# Nanobody design against the acetyl-CoA carboxylase biotin carboxyl carrier protein subunit

The target is the biotin carboxyl carrier protein subunit of acetyl-CoA carboxylase from Bacteroidota.

Target sequence: MNSTFNITVNNTLEFAISKDNLSAIDLQQKSLNLLHVLHQNKSIDVELITADFIGKCYTIKVNSSLFVVKIETALDVLITEMALSLGETIAINDIKAPMPGLILDVLVKAGDKVKEGDYLLILEAMKMENTLTAPRNGVVKTVSVEKGKTVDKDQLLLEME

Starting nanobody, numbered sequentially along the chain: EVQLVESGGGLVQPGGSLRLSCVGSGRSVRYRPMGWYRQAPGQEPEFLARINPDGSTEYADSVKGRFTISRDLAKSTVYLQMDYLKPEDTAVYYCNAERPSGVPEAWGQGTQVTVSS

Co-folded model of the target and the binder:
Amino acid sequence: MNSTFNITVNNTLEFAISKDNLSAIDLQQKSLNLLHVLHQNKSIDVELITADFIGKCYTIKVNSSLFVVKIETALDVLITEMALSLGETIAINDIKAPMPGLILDVLVKAGDKVKEGDYLLILEAMKMENTLTAPRNGVVKTVSVEKGKTVDKDQLLLEME
Amino acid sequence: EVQLVESGGGLVQPGGSLRLSCVGSGRSVRYRPMGWYRQAPGQEPEFLARINPDGSTEYADSVKGRFTISRDLAKSTVYLQMDYLKPEDTAVYYCNAERPSGVPEAWGQGTQVTVSS
Repeated sequence: MNSTFNITVNNTLEFAISKDNLSAIDLQQKSLNLLHVLHQNKSIDVELITADFIGKCYTIKVNSSLFVVKIETALDVLITEMALSLGETIAINDIKAPMPGLILDVLVKAGDKVKEGDYLLILEAMKMENTLTAPRNGVVKTVSVEKGKTVDKDQLLLEME
Repeated sequence: EVQLVESGGGLVQPGGSLRLSCVGSGRSVRYRPMGWYRQAPGQEPEFLARINPDGSTEYADSVKGRFTISRDLAKSTVYLQMDYLKPEDTAVYYCNAERPSGVPEAWGQGTQVTVSS
């Protein structure tokens, strides 16, 4: 079955990566957000600066350089193209867990006015701290989780008005 | 709960320098806008500097060029380096953490800075 992902780096460089390509990576996690990679006998330090699992956008620091990485599946691309073709505005009101994990922090409360990209929650998943960000400008309606609770994939975390 | 503890205040002569520290609980410094404010007796609190989660900084015009905000994420600490201090910089200095909306989430207890000959 197809597991190919489209990767955009710094809004300019595009790559297609499959799960098979990932098996060759020699990666060691040094801490929650710090990774060590051996590539062609070179030692590379990688820091995860931000992770937005809903938006699938990540900022990583490789040695001294910052990279903004966007990951899309074929379905994501199709959904976006369909919305542009129809002229529809995509509105997201529910923030759900993209994977099982532990809520490390809740950065907002009901009634808070937020902007697209603002941090809402911090989720520990895959041994990393992942930010969940606001998908649009709006107001937080309810927060359905709290720090220290585990969550399942697709569990409702937060609603926007 | 975000808990913040300031330190580094004291008495300094005009023209001197001082570095304030603010230790934040947990991961508060990494994911929150962090700021420094000061309040002299009988005055409203004055914004001085902010460092955002992405590392970007903002400064009030009154301190731009003299004060520098920075952080050490490994130590969960925010710093305010204050150079060329003047008597009018005398105040209690507070660090804070904000929610993304800009609403203050937590304040430290404050640290006294006195600039006097």

Every structure here, and every gain, loss or lack of change, is a computed estimate rather than a measurement.

## Design 1: R32M and S101F

The starting nanobody is our first baseline. Its Arg32, in CDR1, forms a salt bridge with target Asp105 and lies against target Leu107. Its Ser101, in CDR3, rests on target Asp112.

With methionine and phenylalanine in their places, predicted binding is much weaker, and no reliable pose emerges. Methionine cannot form a salt bridge, and phenylalanine brings a large nonpolar ring to an acidic residue. Either could be responsible. The baseline stays.

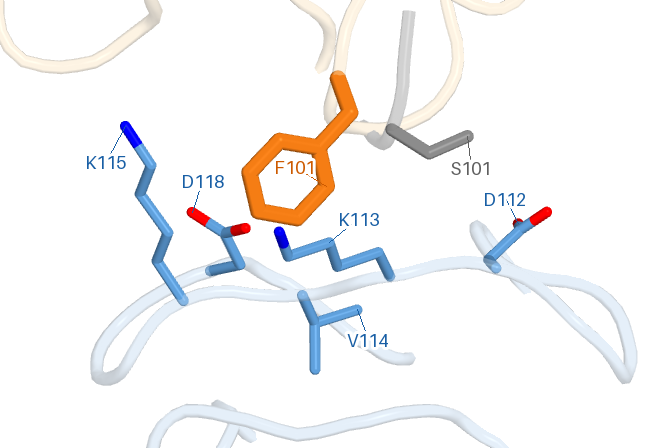
S101F near target Asp112, Lys113 and Asp118, with the old side chain gray, the new one orange and target residues blue. These views use one predicted model apiece and draw its polar contacts as dashes; the description keeps to bonds found in a majority of the models.

## Design 2: N52K and P100R

Both replacements add positive charge to the binder. Asn52, in CDR2, has no consistent contact with the target, while Pro100, in CDR3, sits against target Leu107, Val108 and Asp118.

The design comes out far behind in the prediction and is dropped. Its placement on the target is uncertain. Arginine might seem a good partner for Asp118, but it may be too long for a spot that holds a compact proline. The lysine's share is unknown.

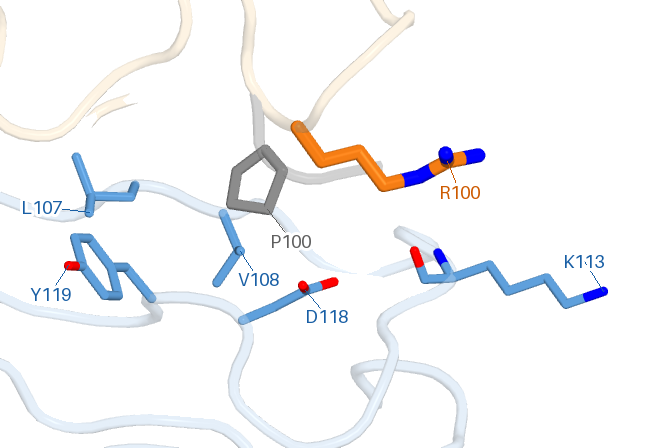
P100R, laid onto the baseline pose, with target Leu107, Val108, Asp118 and Tyr119.

## Design 3: Y31W

Binder Tyr31, in CDR1, lies on a patch formed by target Leu107, Tyr119, Ile122, Glu129 and Thr131, and it hydrogen-bonds to Glu129. Tryptophan offers a larger ring system.

Computed binding is essentially unchanged, so the baseline keeps tyrosine. Trp31 covers the same patch without the hydrogen bond, and binder Arg30 gains a salt bridge to target Glu129. The patch seems to accept another large aromatic, with the new bridge perhaps offsetting the lost bond.

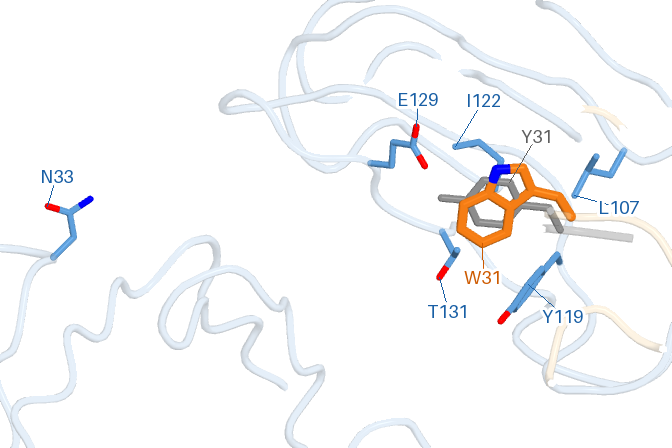
Y31W among target Leu107, Tyr119, Ile122, Glu129 and Thr131.

## Design 4: P100Y

Tyrosine replaces binder Pro100, whose small ring touches target Leu107, Val108 and Asp118.

The modelled interface deteriorates sharply, and the baseline stands. No trustworthy pose is available to inspect, but this time the loss belongs to a single replacement. Together with the arginine design, it suggests that position 100 has little room for a large side chain.

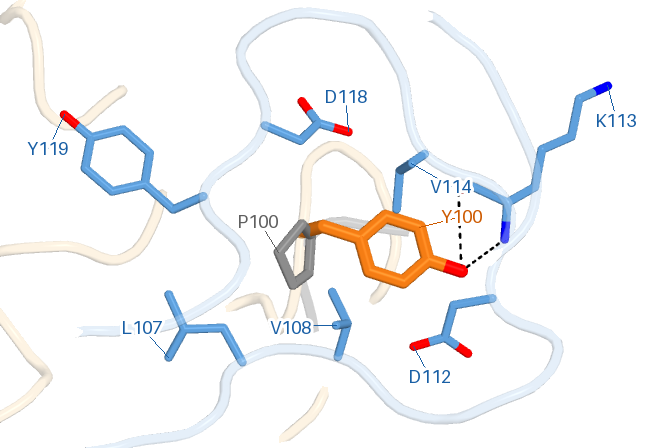
P100Y with target Leu107, Val108, Asp118 and Tyr119.

## Design 5: Y31H

Histidine is a smaller, more polar aromatic than binder Tyr31, which spans the patch around target Ile122 and bonds to target Glu129.

By the score, this design is inferior to the baseline and is set aside. His31 keeps the hydrogen bond and still touches target Leu107 and Ile122, but it no longer packs against Tyr119, Glu129 or Thr131. Compare tryptophan, which keeps the coverage and loses the bond: here, coverage appears to matter more.

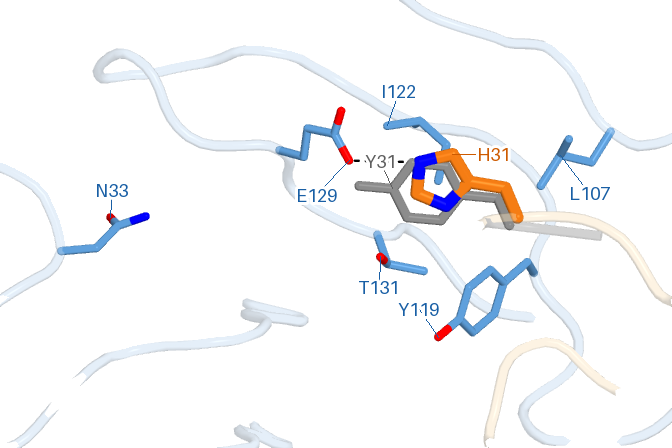
Y31H beside target Leu107, Tyr119, Ile122 and Glu129.

## Design 6: Y31W and P53E

Tryptophan again replaces binder Tyr31 on its patch. Glutamate replaces Pro53, a CDR2 residue that leans on target Tyr119.

Computed binding goes down, the pose becomes uncertain, and neither replacement is kept. Because Y31W alone is neutral, suspicion falls on Glu53, at least in this combination. A carboxylate is probably a poor substitute for proline against an aromatic ring, especially with target Asp118 next along the chain.

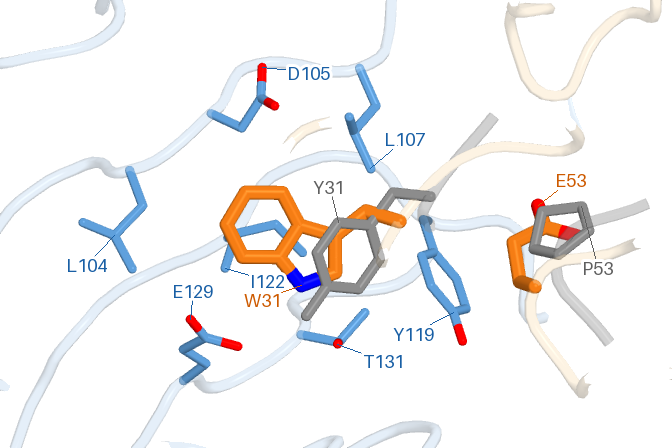
Y31W and P53E with target Leu107, Tyr119, Ile122 and Glu129.

## Design 7: R99Q and S101A

Binder Arg99, in CDR3, packs against target Val108, Lys109 and Asp112. It forms a salt bridge with Asp112, although its charge also lies close to the positive Lys109. Binder Ser101 touches the same aspartate.

This pair falls far behind the baseline in the prediction, with no dependable pose, and is discarded. Glutamine removes the like-charge encounter but also the salt bridge, and alanine removes a hydroxyl. Both could weaken the hold on Asp112, and we cannot separate their effects.

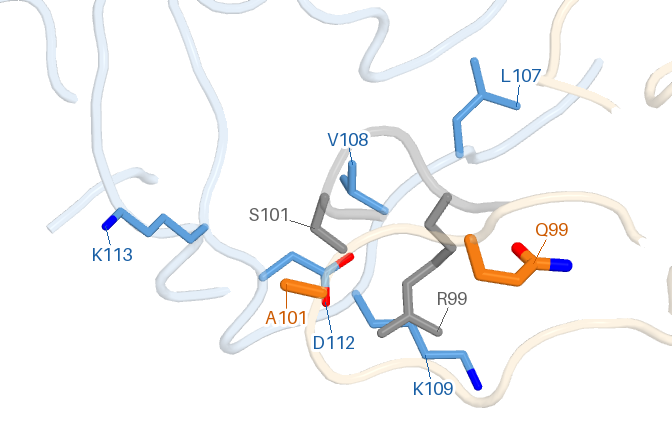
R99Q and S101A, laid onto the baseline pose, near target Val108, Lys109 and Asp112.

## Design 8: R32L and S101V

Leucine replaces binder Arg32, the partner of target Asp105 and Leu107. Valine replaces binder Ser101, next to target Asp112.

Predicted binding is far weaker, so the baseline is unchanged. The complex cannot be modelled with confidence. As in Design 1, both positions turn nonpolar beside aspartates. The loss recurs with a much smaller residue at 101, so lost polar interactions seem a likelier common cause than bulk alone.

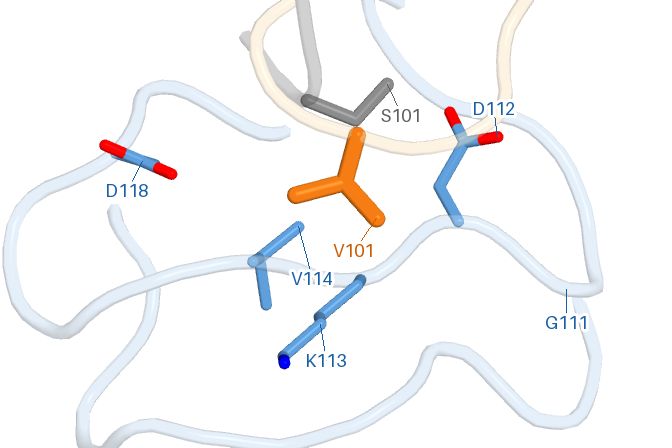
S101V, laid onto the baseline pose, near target Asp112, Lys113 and Asp118.

## Design 9: P100T and V103A

Threonine replaces binder Pro100, which contacts target Leu107, Val108 and Asp118. Alanine replaces Val103, a CDR3 residue with no lasting target contact.

The modelled interface improves, and this design becomes the baseline. Thr100 makes a backbone-to-backbone hydrogen bond with target Leu107, packs against Asp118 and hydrogen-bonds to the backbone of Tyr119. Binder Arg32 also gains a hydrogen bond to the backbone of target Val106.

Proline has no backbone NH to donate, whereas threonine supplies both that group and a hydroxyl while staying compact. This plausibly explains the gain. Ala103 still makes no steady contact, but an indirect contribution cannot be excluded.

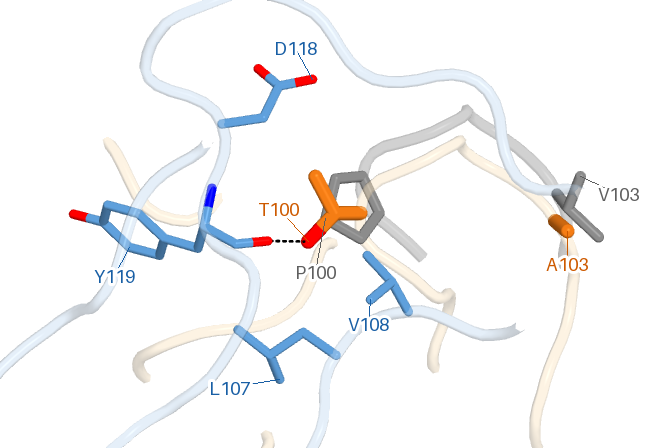
P100T and V103A with target Leu107, Val108, Asp118 and Tyr119.

## Design 10: T100N

Asparagine, another small polar residue, replaces binder Thr100, which bonds to the backbone of target Leu107 and Tyr119 and touches Asp118.

Computed binding drops steeply, and threonine stays. No convincing pose is found. Asparagine also has a backbone NH, so that group alone seems insufficient. Threonine's branched shape or the position of its hydroxyl may matter too.

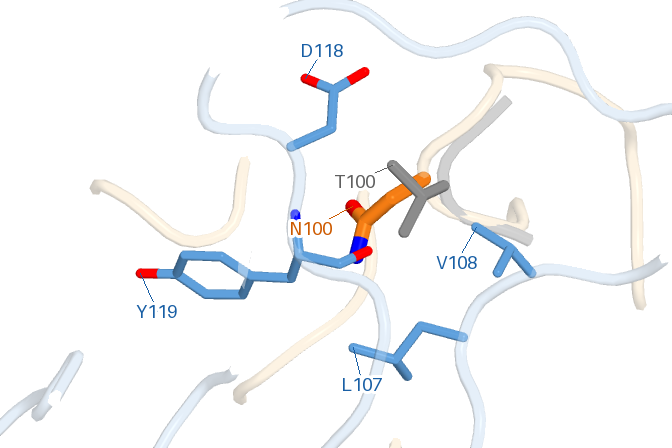
T100N beside target Leu107, Val108, Asp118 and Tyr119.

## Design 11: Y31E

In the current baseline, binder Tyr31 covers target Tyr119, Ile122, Glu129 and Thr131 and still hydrogen-bonds to Glu129. Glutamate takes its place.

The design is greatly inferior by the score and is not carried forward. Its pose is unresolved, but the chemistry suggests two problems: the ring covering the patch is gone, and a negative charge would now face target Glu129.

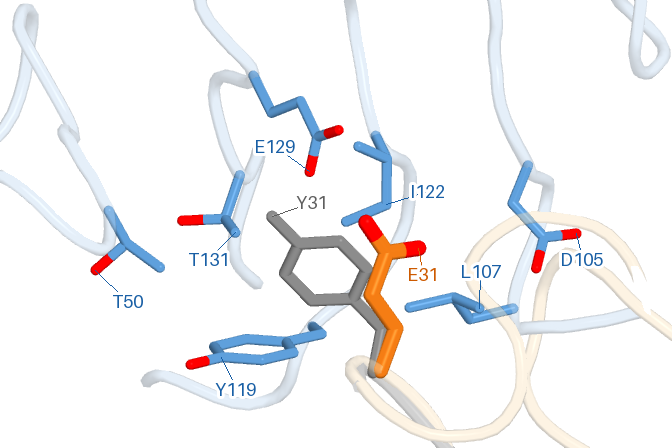
Y31E, laid onto the baseline pose, with target Tyr119, Ile122, Glu129 and Thr131.

## Design 12: R32K and P53Y

Binder Arg32 now pairs with target Asp105, bonds to the Val106 backbone and touches Leu107. It becomes lysine, while binder Pro53, against target Tyr119, becomes tyrosine.

Predicted binding is weaker, and the baseline holds. Lys32 retains the salt bridge and the Leu107 contact but loses the backbone bond, and Tyr53 still meets target Tyr119. Elsewhere, binder Arg27 gains a salt bridge to target Glu124, and binder Ser28 packs against and hydrogen-bonds to target Asp105.

New contacts therefore do not guarantee a better prediction. Arginine's broad guanidinium group may serve Asp105 and Val106 together better than lysine can, though Tyr53 could also carry a cost.

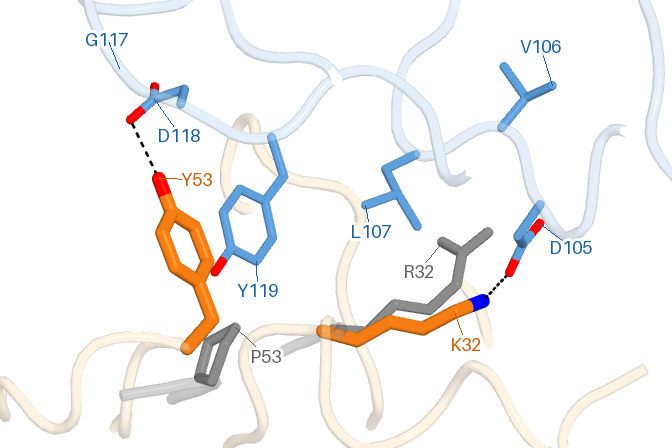
R32K and P53Y with target Asp105, Val106, Leu107 and Tyr119.

## Design 13: Y31L and R32Y

These replacements alter neighbors in CDR1. Binder Tyr31 covers the patch around target Ile122 and Glu129, and binder Arg32 engages target Asp105, Val106 and Leu107.

The modelled interface deteriorates badly, leaving no credible pose, and both are dropped. Leucine lacks the broad ring and hydroxyl at 31, while tyrosine lacks the charge at 32. Either loss might be enough.

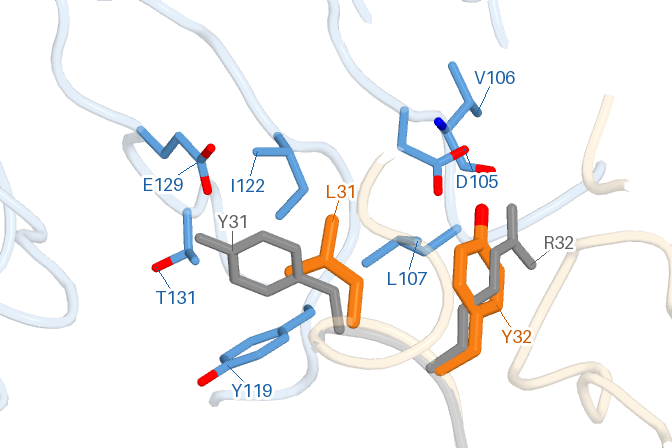
Y31L and R32Y, laid onto the baseline pose, with target Asp105, Leu107, Ile122 and Glu129.

## Design 14: R32Y and P53L

Tyrosine again replaces binder Arg32 opposite target Asp105. This time leucine replaces binder Pro53, which rests on target Tyr119.

The variant comes out well behind in the prediction, and the baseline remains. Its binding position is again uncertain. Every design that removes the positive charge at 32 suffers a large loss, which points to the Asp105 salt bridge. Each also carries a second replacement, however, so this remains an inference.

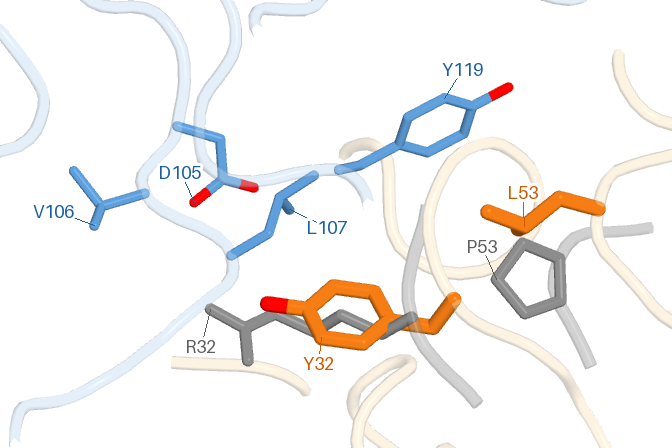
R32Y and P53L with target Asp105, Val106, Leu107 and Tyr119.

## Design 15: N52S and E98G

Serine replaces binder Asn52 in CDR2, and glycine replaces binder Glu98 in CDR3. Neither original residue touches the target consistently.

Computed binding goes up, and both replacements enter the baseline. The new residues make no steady target contact either, but CDR1 changes its contacts. Binder Arg27 gains a salt bridge with target Glu124 and stops packing against Glu129, while binder Ser28 packs against and hydrogen-bonds to target Asp105.

The same new contacts appear in Design 12, so they do not by themselves explain the gain. Smaller side chains may let the loops settle differently, or removing a negative charge may help near an acidic surface.

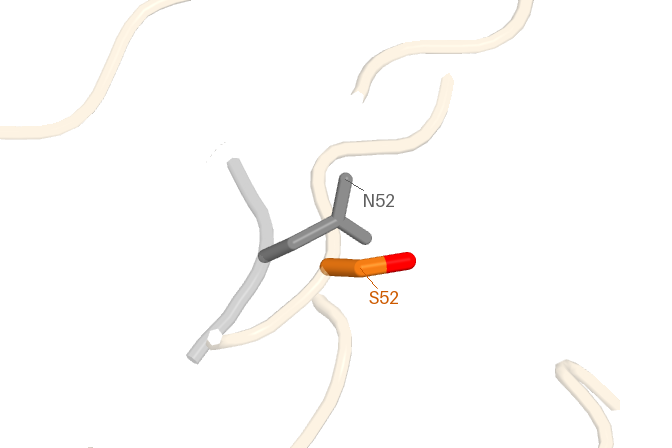
N52S, with no target residue close enough to be drawn.

## Design 16: Y31F and T100N

Phenylalanine removes the hydroxyl from binder Tyr31, which bonds to target Glu129. Asparagine replaces binder Thr100, which bonds to the backbone of target Leu107 and Tyr119.

This design is inferior by the score, so the baseline is retained. Phe31 covers the same patch without the hydrogen bond. Asn100 keeps the Leu107 backbone bond and packs against target Leu107 and Asp118, but loses the bond to Tyr119. Binder Ser101 also loses contact with target Asp112.

The missing Tyr119 bond offers a possible reason for the loss with T100N in Design 10, although here the two replacements cannot be separated.

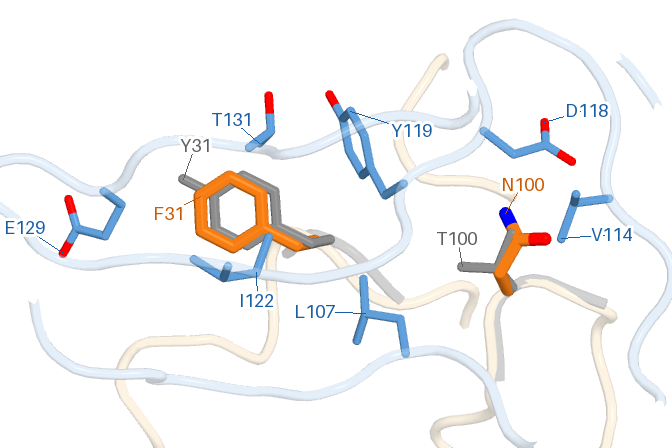
Y31F and T100N with target Leu107, Asp118, Tyr119, Ile122 and Glu129.

## Design 17: S28T

Binder Ser28, in CDR1, touches and hydrogen-bonds to target Asp105. Threonine keeps the hydroxyl and adds a methyl group.

Predicted binding is stronger, making this the new baseline. Thr28 preserves both interactions with Asp105 and also packs against target Leu104 and Ile122. The methyl group probably adds nonpolar contact without disturbing the existing bond.

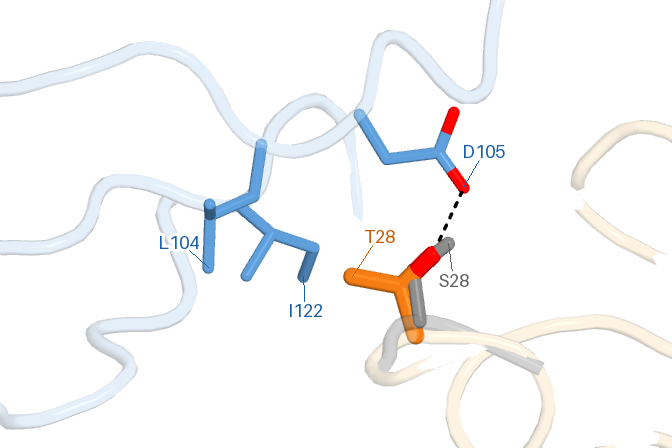
S28T beside target Leu104, Asp105 and Ile122.

## Design 18: Y31M and S101Y

Methionine replaces binder Tyr31 on the patch of target Tyr119, Ile122, Glu129 and Thr131. Tyrosine replaces binder Ser101 against target Asp112.

Computed binding falls a long way, and neither replacement is adopted. With no secure pose, we can only infer that a flexible chain substitutes poorly for the ring at 31, that a large ring crowds position 101, or both.

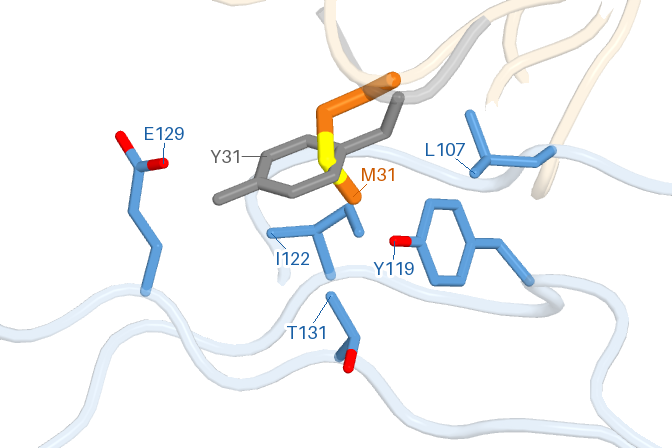
Y31M, laid onto the baseline pose, with target Tyr119, Ile122, Glu129 and Thr131.

## The resulting nanobody

The best design overall is Design 17, which carries S28T, N52S, E98G, P100T and V103A. Its predicted binding is far stronger than that of the starting nanobody, and its interface is modelled with confidence.

Final sequence: EVQLVESGGGLVQPGGSLRLSCVGSGRTVRYRPMGWYRQAPGQEPEFLARISPDGSTEYADSVKGRFTISRDLAKSTVYLQMDYLKPEDTAVYYCNAGRTSGAPEAWGQGTQVTVSS

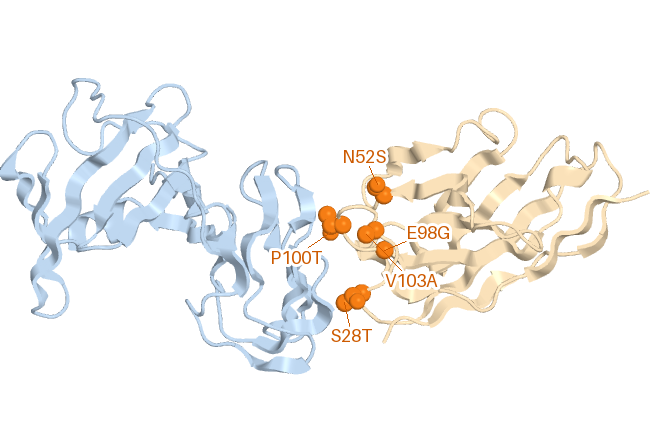
The whole final complex, with the target pale blue, the binder pale orange and the side chains that differ from the start as orange spheres.

## What this target wants from a binder

In CDR1, the predictions favor a large aromatic at 31 to cover target Tyr119, Ile122, Glu129 and Thr131. Tyrosine also bonds to Glu129, and tryptophan does about as well where tested alone. Arginine is favored at 32, where it engages target Asp105 and the Val106 backbone. Threonine at 28 combines a bond to Asp105 with packing on target Leu104 and Ile122. Binder Arg27, never replaced here, pairs with target Glu124 and Glu129.

In CDR3, they favor threonine at 100, compact and able to bond to the target backbone at Leu107 and Tyr119. Binder Arg99 and Ser101 meet target Asp112, and binder Glu105 forms a salt bridge with target Lys109 in the final model. In CDR2, Pro53 rests on target Tyr119. Away from direct contact, smaller residues at 52, 98 and 103 accompany predicted gains, though none is tested alone.

The predictions disfavor histidine or glutamate at 31, and tyrosine or asparagine at 100. Paired replacements also argue, less directly, against nonaromatic residues at 31, removing the charge at 32 or 99, placing an acid at 53, and making 101 bulky or nonpolar.